# Shaping a minibinder against a YhcG N-terminal domain

An arginine on a loop stands out at this site, its long, positively charged side chain lying beside a largely nonpolar helical surface. It belongs to the target, a YhcG N-terminal domain-containing protein from Bacillota. All structures and outcomes here are computed, so the verdicts reflect predicted interface scores and not measured affinities.

Target sequence: MDEIYAIGKVICQRPEKGAAVAAAEFLQANFPDRTGFSPRNVRRMRDFYRTYENDQRLLRLAMKIGWTLNVVIMEAELTSVQRISCLQRAAAERLSKKKLLEIILNDAFAEKPIDEPDEIC

Starting 66-residue binder: VTKKEFEGMSKKEKIKYLKKELRIKLIIKAIKEGMYFKSGLLYPKEFQKVLNEIKELEKQLEELEQ

A model of the two together, with the target as the first chain:
């Protein structure tokens, strides 16, 4: 995870359009025996840095879980409250990808039923 | 990792930490070199700093692994 954050930071410091794609080419050329430097994945590293650069508490949670779970959380179009909840649970319960997706589907895509059940006080 | 925390680490822990830091610096170097080639903009002080950090990390690893 430290590598991913460092790559994202360097890309974000560059003003050029397509900096992530260019970085992916240079990484693949310099480290041909490594995987994970596709343009899509390097763009995700940039997005990871942007997401957490100003929130050290959330960054510490994100650093405790694997890259696959972080990609799921970032790409699920969550609200800030939902993202914090997912990070906290994923770090505390050591969730699988499957379990995290189930939680997100229940929270993010739960069609709110009609409010009839909430009339009780 | 602070300087004080690093000095308190075992030899094996120090080597693992330094290898991780070196890997990260080599990645940063590769990106910065490539961006210079594409844009023509060299930040010579920033780039030299990365080169110096790599040399220092390599020196420390060599001393520990002797």

The binder meets the target mainly through its second helix. Each candidate is made from, and compared with, the best design so far, called the template.

## Isoleucine 24 to tryptophan and alanine 30 to isoleucine

What happens when two residues of that helix grow together? The candidate is a poorer predicted binder. In the template, Ile24 rests against the target's Asp2 and Glu3, and Ala30 against its Asn30 and Phe31. The candidate has no reliable pose. Crowding is plausible, but neither edit can be singled out.

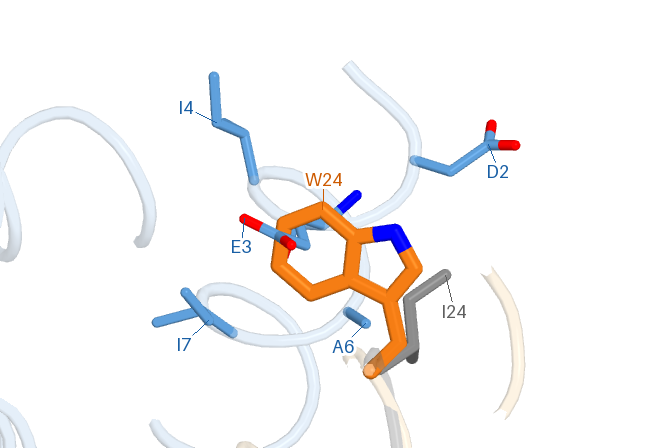
Isoleucine 24 to tryptophan, laid onto the template's pose near the target's Asp2 and Glu3, with the old side chain gray, the new one orange and target residues blue. Throughout, dashed lines are the polar contacts of just the one model drawn; the discussion ignores those that don't recur across predictions.

## Isoleucine 24 to glutamate

Does an acid suit position 24? It scores far below the template, and no dependable binding arrangement emerges. Isoleucine lies against the target's Asp2 and Glu3 without adding charge, whereas glutamate would probably be repelled by both.

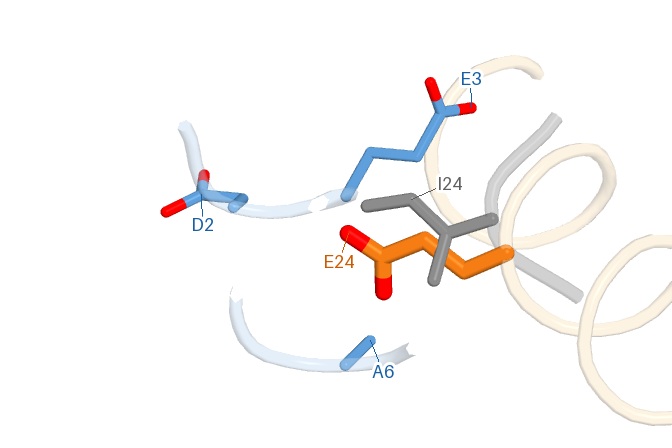
Isoleucine 24 to glutamate, with the target's Asp2, Glu3 and Ala6.

## Arginine 23 to tyrosine and methionine 35 to aspartate

How does the helix fare with one new ring and one new acid? The pair is predicted to be damaging. The binder's Arg23 forms a salt bridge with the target's Glu3, while Met35 lies among the target's Arg14, Ala19, Ala22 and Ala23. The new pose is uncertain. Burying aspartate among alanines could be costly, though the loss of the bridge might also contribute.

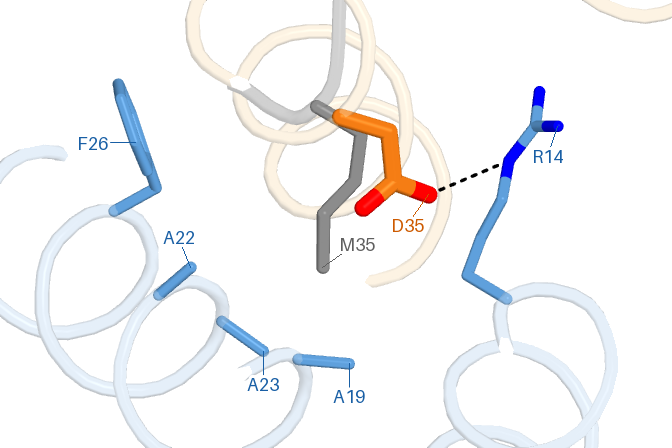
Methionine 35 to aspartate, with the target's Arg14, Ala19, Ala22, Ala23 and Phe26.

## Glycine 34 to phenylalanine

Can the binder's Gly34 become an aromatic residue? The result is far inferior by the score. Glycine only grazes the target's Phe26, and with phenylalanine the model cannot place the binder with confidence. The absence of a side chain may be what lets this helix approach closely.

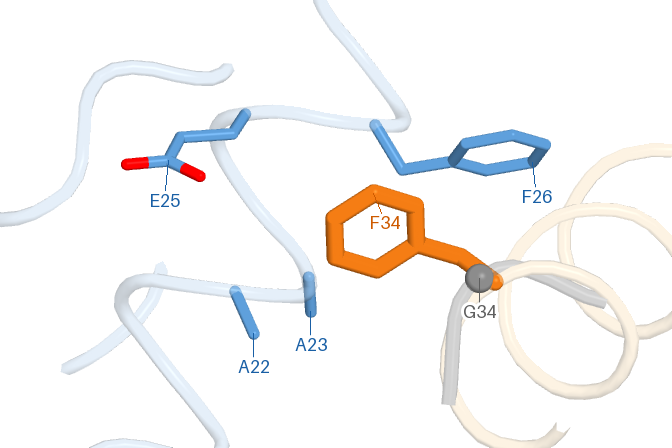
Glycine 34 to phenylalanine, with the target's Ala22, Ala23, Glu25 and Phe26.

## Leucine 41 to glutamate

What does a negative charge do in the binder's loop? It makes a much better predicted binder and becomes the template. Leu41 hardly reaches the target's Arg14, but Glu41 forms a salt bridge with it. The binder's Ile28 also gains contact with the target's Ala6, and Lys32 with its Val10, suggesting that the charge pair helps seat the helix.

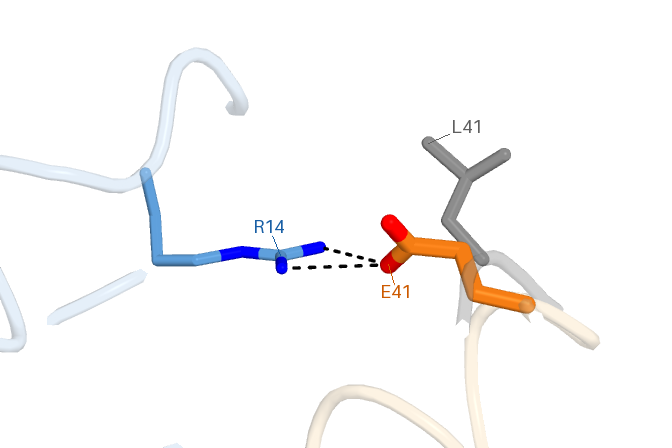
Leucine 41 to glutamate, with the target's Arg14.

## Isoleucine 31 to methionine

Will one hydrophobic residue stand in for another at position 31? Methionine scores far below isoleucine. The binder's Ile31 nestles among the target's Ile7, Val10, Ala23 and Leu27, whereas Met31 yields no trustworthy pose. This pocket may need a compact, branched shape as well as nonpolar chemistry.

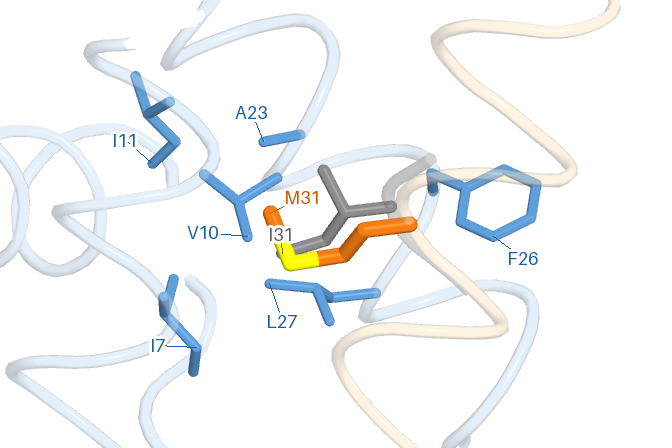
Isoleucine 31 to methionine, with the target's Ile7, Val10, Ala23 and Leu27.

## Valine 1 to methionine and isoleucine 27 to methionine

What about methionines at the binder's first residue and in its second helix? Together they are predicted to be advantageous, and both carry forward. Position 1 has no steady target contact in either form. Met27 keeps isoleucine's contacts with the target's Glu3, Leu27 and Phe31 but exchanges Ile7 for Phe37, while the binder's Lys38 loses contact with the target's Phe26. Position 27 is the likelier cause, although the edits are not tested separately.

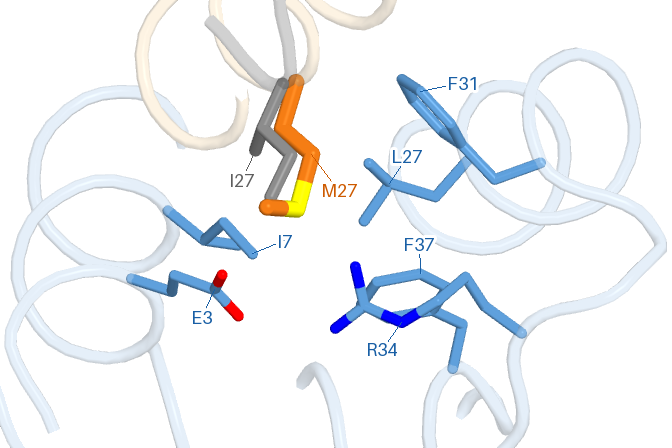
Isoleucine 27 to methionine, with the target's Glu3, Ile7, Leu27, Phe31 and Phe37.

## Isoleucine 31 to phenylalanine

How does a ring perform at the binder's position 31? It is a much poorer predicted binder. Isoleucine's fit among the target's Ile7, Val10, Ala23 and Leu27 gives way to an unresolved pose. As with methionine, the likely problem is a hydrophobic side chain of unsuitable shape.

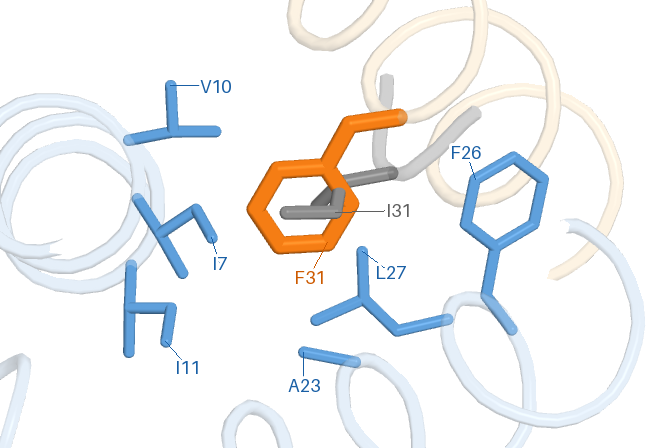
Isoleucine 31 to phenylalanine, with the target's Ile7, Val10, Ala23, Phe26 and Leu27.

## Arginine 23 to lysine

Does it matter which basic residue occupies the binder's position 23? Lysine is predicted to be tolerated, scoring about level, and the template keeps arginine. The salt bridge to the target's Glu3 disappears, while a positive charge remains near its Arg34. That bridge appears to contribute little overall.

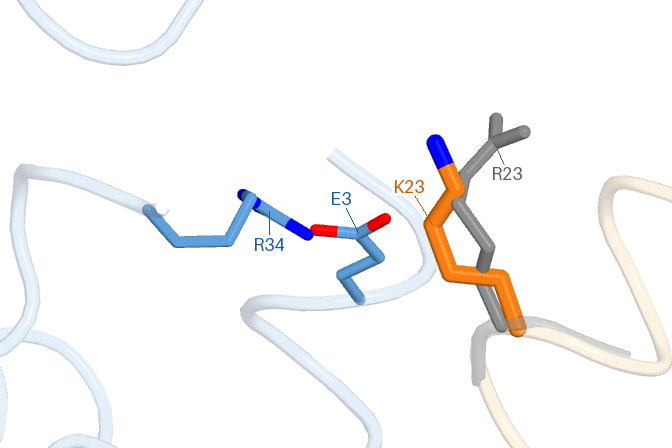
Arginine 23 to lysine, with the target's Glu3 and Arg34.

## Methionine 35 to phenylalanine

Is an aromatic side chain useful at position 35? This candidate scores above the template and replaces it. Met35 now touches the target's Arg14, Ala19, Ala23 and Phe26. Phe35 gives up Ala23, keeps the others and adds Glu16 and Ala22. A broad, flat ring seems suited to covering small alanines and the flanks of longer side chains.

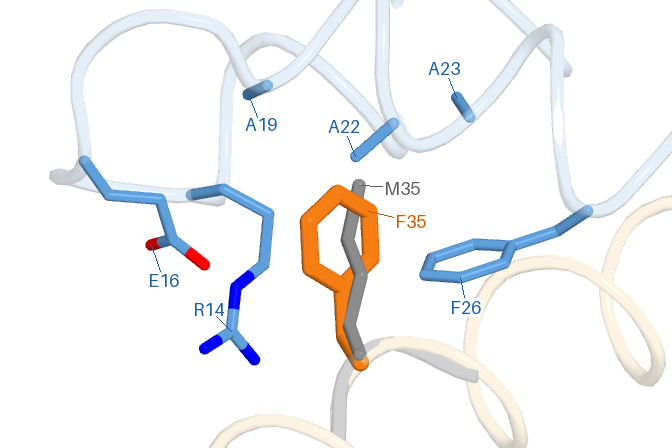
Methionine 35 to phenylalanine, with the target's Arg14, Glu16, Ala19, Ala22, Ala23 and Phe26.

## Phenylalanine 35 to leucine

Would leucine serve equally well there? It is inferior by the score. Leu35 retains the target's Arg14 and Phe26 but no longer reaches Glu16, Ala19 or Ala22. The binder's Tyr36 gains contact with Arg14, while its Ala30 loses the target's Phe31. The smaller side chain probably covers too little of the patch.

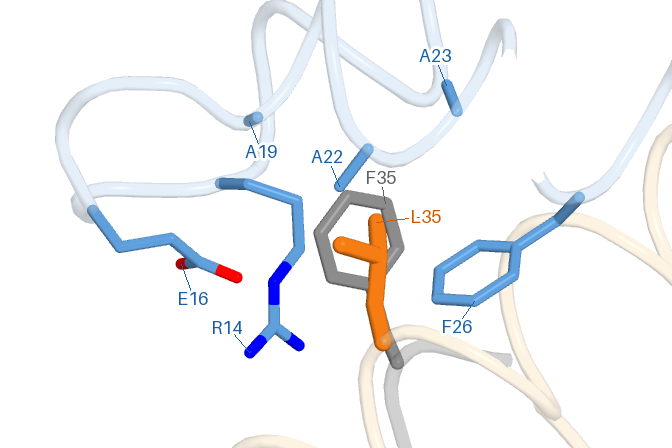
Phenylalanine 35 to leucine, with the target's Arg14, Glu16, Ala19, Ala22 and Phe26.

## Lysine 20 to phenylalanine and leucine 26 to tyrosine

What do two rings earlier in the helix bring? They give a poorer predicted binder. Lys20's salt bridge with the target's Asp2 becomes a simple packing contact, and Tyr26 touches the target's Phe31 as leucine does. The target's Ala23 trades the binder's Ile31 for Phe35, and its Ile7 gains the binder's Ile28. The lost charge pair may explain the decline, but tyrosine could share responsibility.

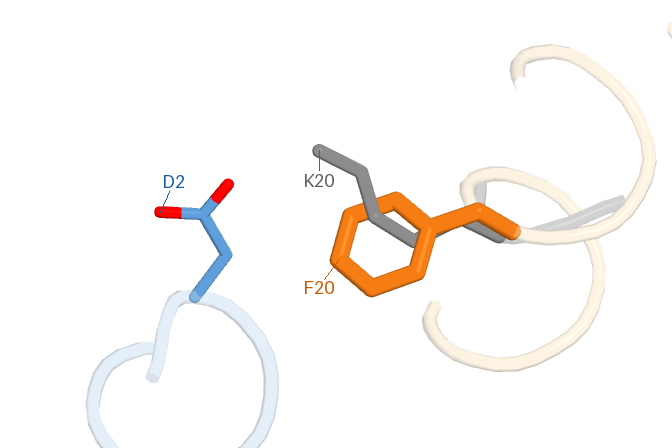
Lysine 20 to phenylalanine, with the target's Asp2.

## Arginine 23 to glutamine

What if the binder's position 23 is neutral? Glutamine is predicted to be tolerated, with essentially no change, so the template stands. Gln23 loses the bridge to the target's Glu3 and only brushes its Arg34, while the binder's Phe35 gains the target's Ala23. Relief from repulsion might offset the lost bridge, but lysine's similar result suggests that this position is simply permissive.

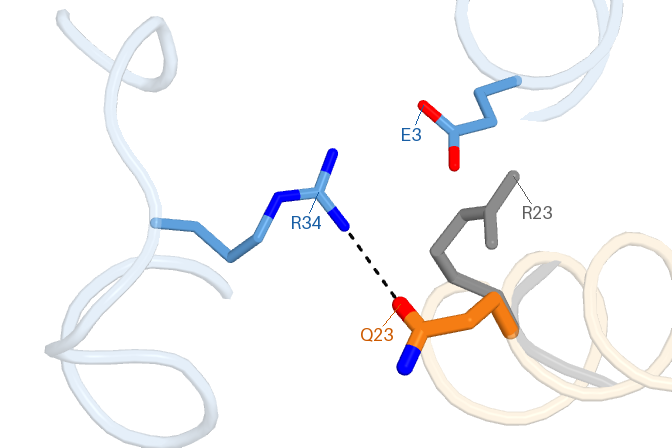
Arginine 23 to glutamine, with the target's Glu3 and Arg34.

## Phenylalanine 35 to leucine and tyrosine 36 to methionine

How do two neighboring aliphatic replacements fare? The candidate scores far below the template. Leu35 keeps only the target's Arg14 and Ala19, and Met36 loses tyrosine's faint contact with Arg14. The binder's Tyr43 meets that arginine, while Ala30 loses the target's Phe31. Leucine alone produces a smaller decline, so Tyr36 may help compensate when the neighboring ring is absent.

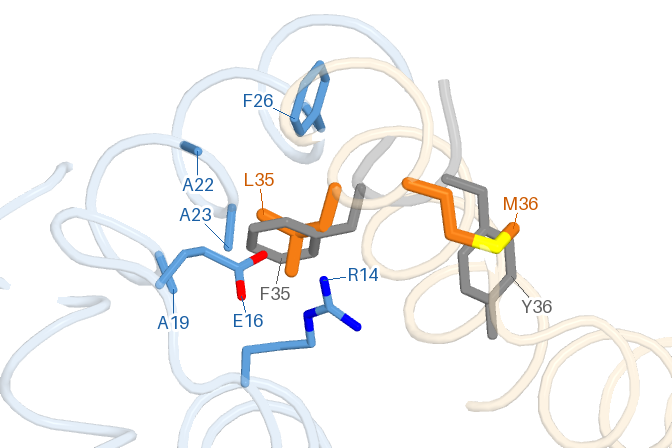
Phenylalanine 35 to leucine and tyrosine 36 to methionine, with the target's Arg14, Glu16, Ala19, Ala22 and Phe26.

## Isoleucine 31 to arginine and phenylalanine 35 to methionine

What follows from pairing a new positive charge with a return to methionine? The combination is predicted to be severely damaging, and no convincing pose is found. Arginine would bring charge into the target's pocket of Ile7, Val10, Ala23 and Leu27, while methionine removes the ring beside Arg14. Earlier candidates give reason to suspect both edits.

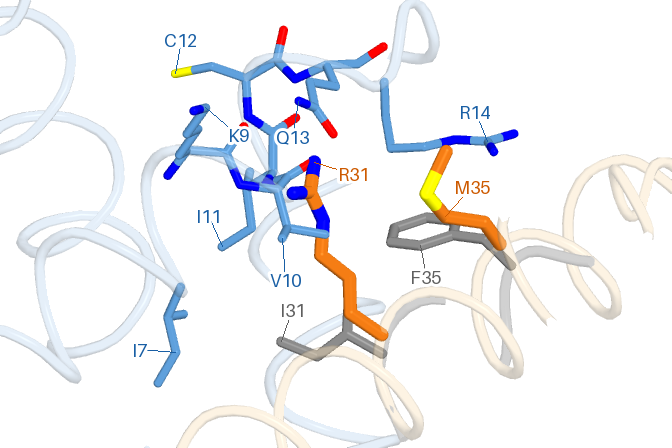
Isoleucine 31 to arginine and phenylalanine 35 to methionine, laid onto the template's pose near the target's Ile7, Val10, Ile11 and Arg14.

## Isoleucine 24 to arginine and glutamate 41 to aspartate

How does a basic residue in the helix combine with a shorter acid in the loop? The pair is inferior by the score. Arg24 touches the target's Asp2 and Glu3 and adds Ala6, yet forms no salt bridge. Asp41 loses the bridge to Arg14, perhaps for lack of reach. The binder's Lys20 also loses its bridge to Asp2, although Ile28 gains the target's Ile7. Either edit could be responsible.

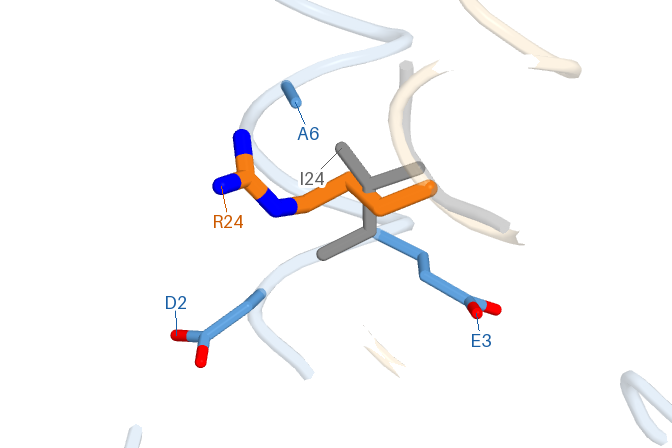
Isoleucine 24 to arginine, with the target's Asp2, Glu3 and Ala6.

## Methionine 27 to alanine

What does trimming the binder's position 27 to a methyl group do? Alanine is superior by the score and is kept. Methionine's contacts with the target's Glu3, Leu27, Phe31 and Phe37 give way to contact with Ile7, and the binder's Arg23 now leans on the target's Arg34. These contacts do not readily explain the gain, though a small residue might let the helix settle more comfortably.

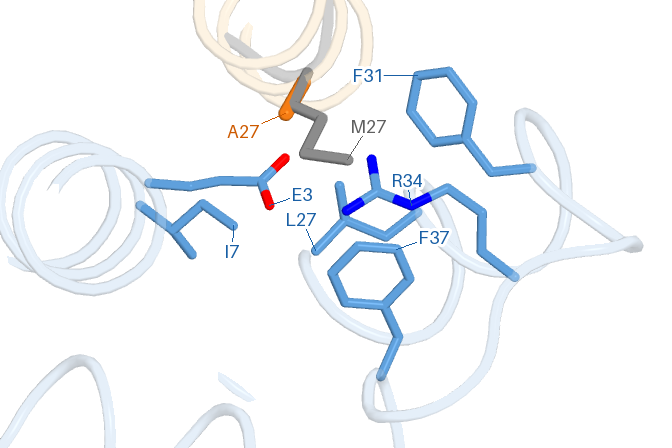
Methionine 27 to alanine, with the target's Glu3, Ile7, Leu27, Phe31 and Phe37.

## What this target wants from a binder

That last candidate is the best overall, carrying Met1, Ala27, Phe35 and Glu41. It scores far above the starting design, and its modelled interface is confident.

Final binder: MTKKEFEGMSKKEKIKYLKKELRIKLAIKAIKEGFYFKSGELYPKEFQKVLNEIKELEKQLEELEQ

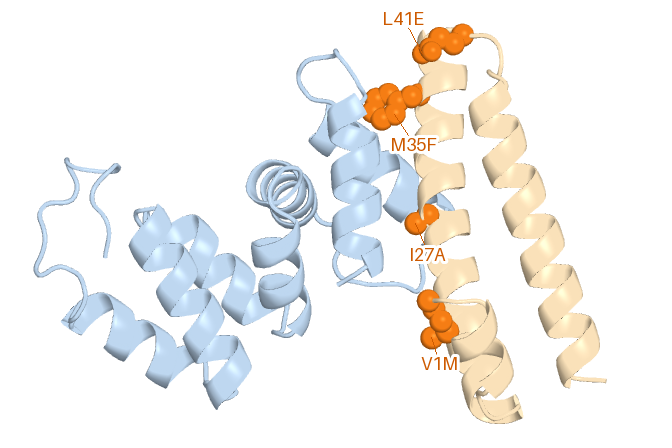
The final complex, with the target pale blue, the binder pale orange and side chains that differ from the start as orange spheres.

The predictions favor a helix anchored by compact, branched Ile31 in the target's pocket of Ile7, Val10, Ala23 and Leu27, with aromatic Phe35 covering the patch between the target's Arg14 and Phe26. They favor a glutamate at binder position 41 to pair with Arg14, the largest gain seen. Near the target's Asp2, the best design retains basic Lys20 and nonpolar Ile24.

Elsewhere on the binder, the predictions favor alanine at 27 and glycine at 34, while position 23 accepts arginine, lysine or glutamine. They argue against an acid at 24, a ring at 34, leucine in place of the ring at 35, and longer or bulkier replacements for Ile31.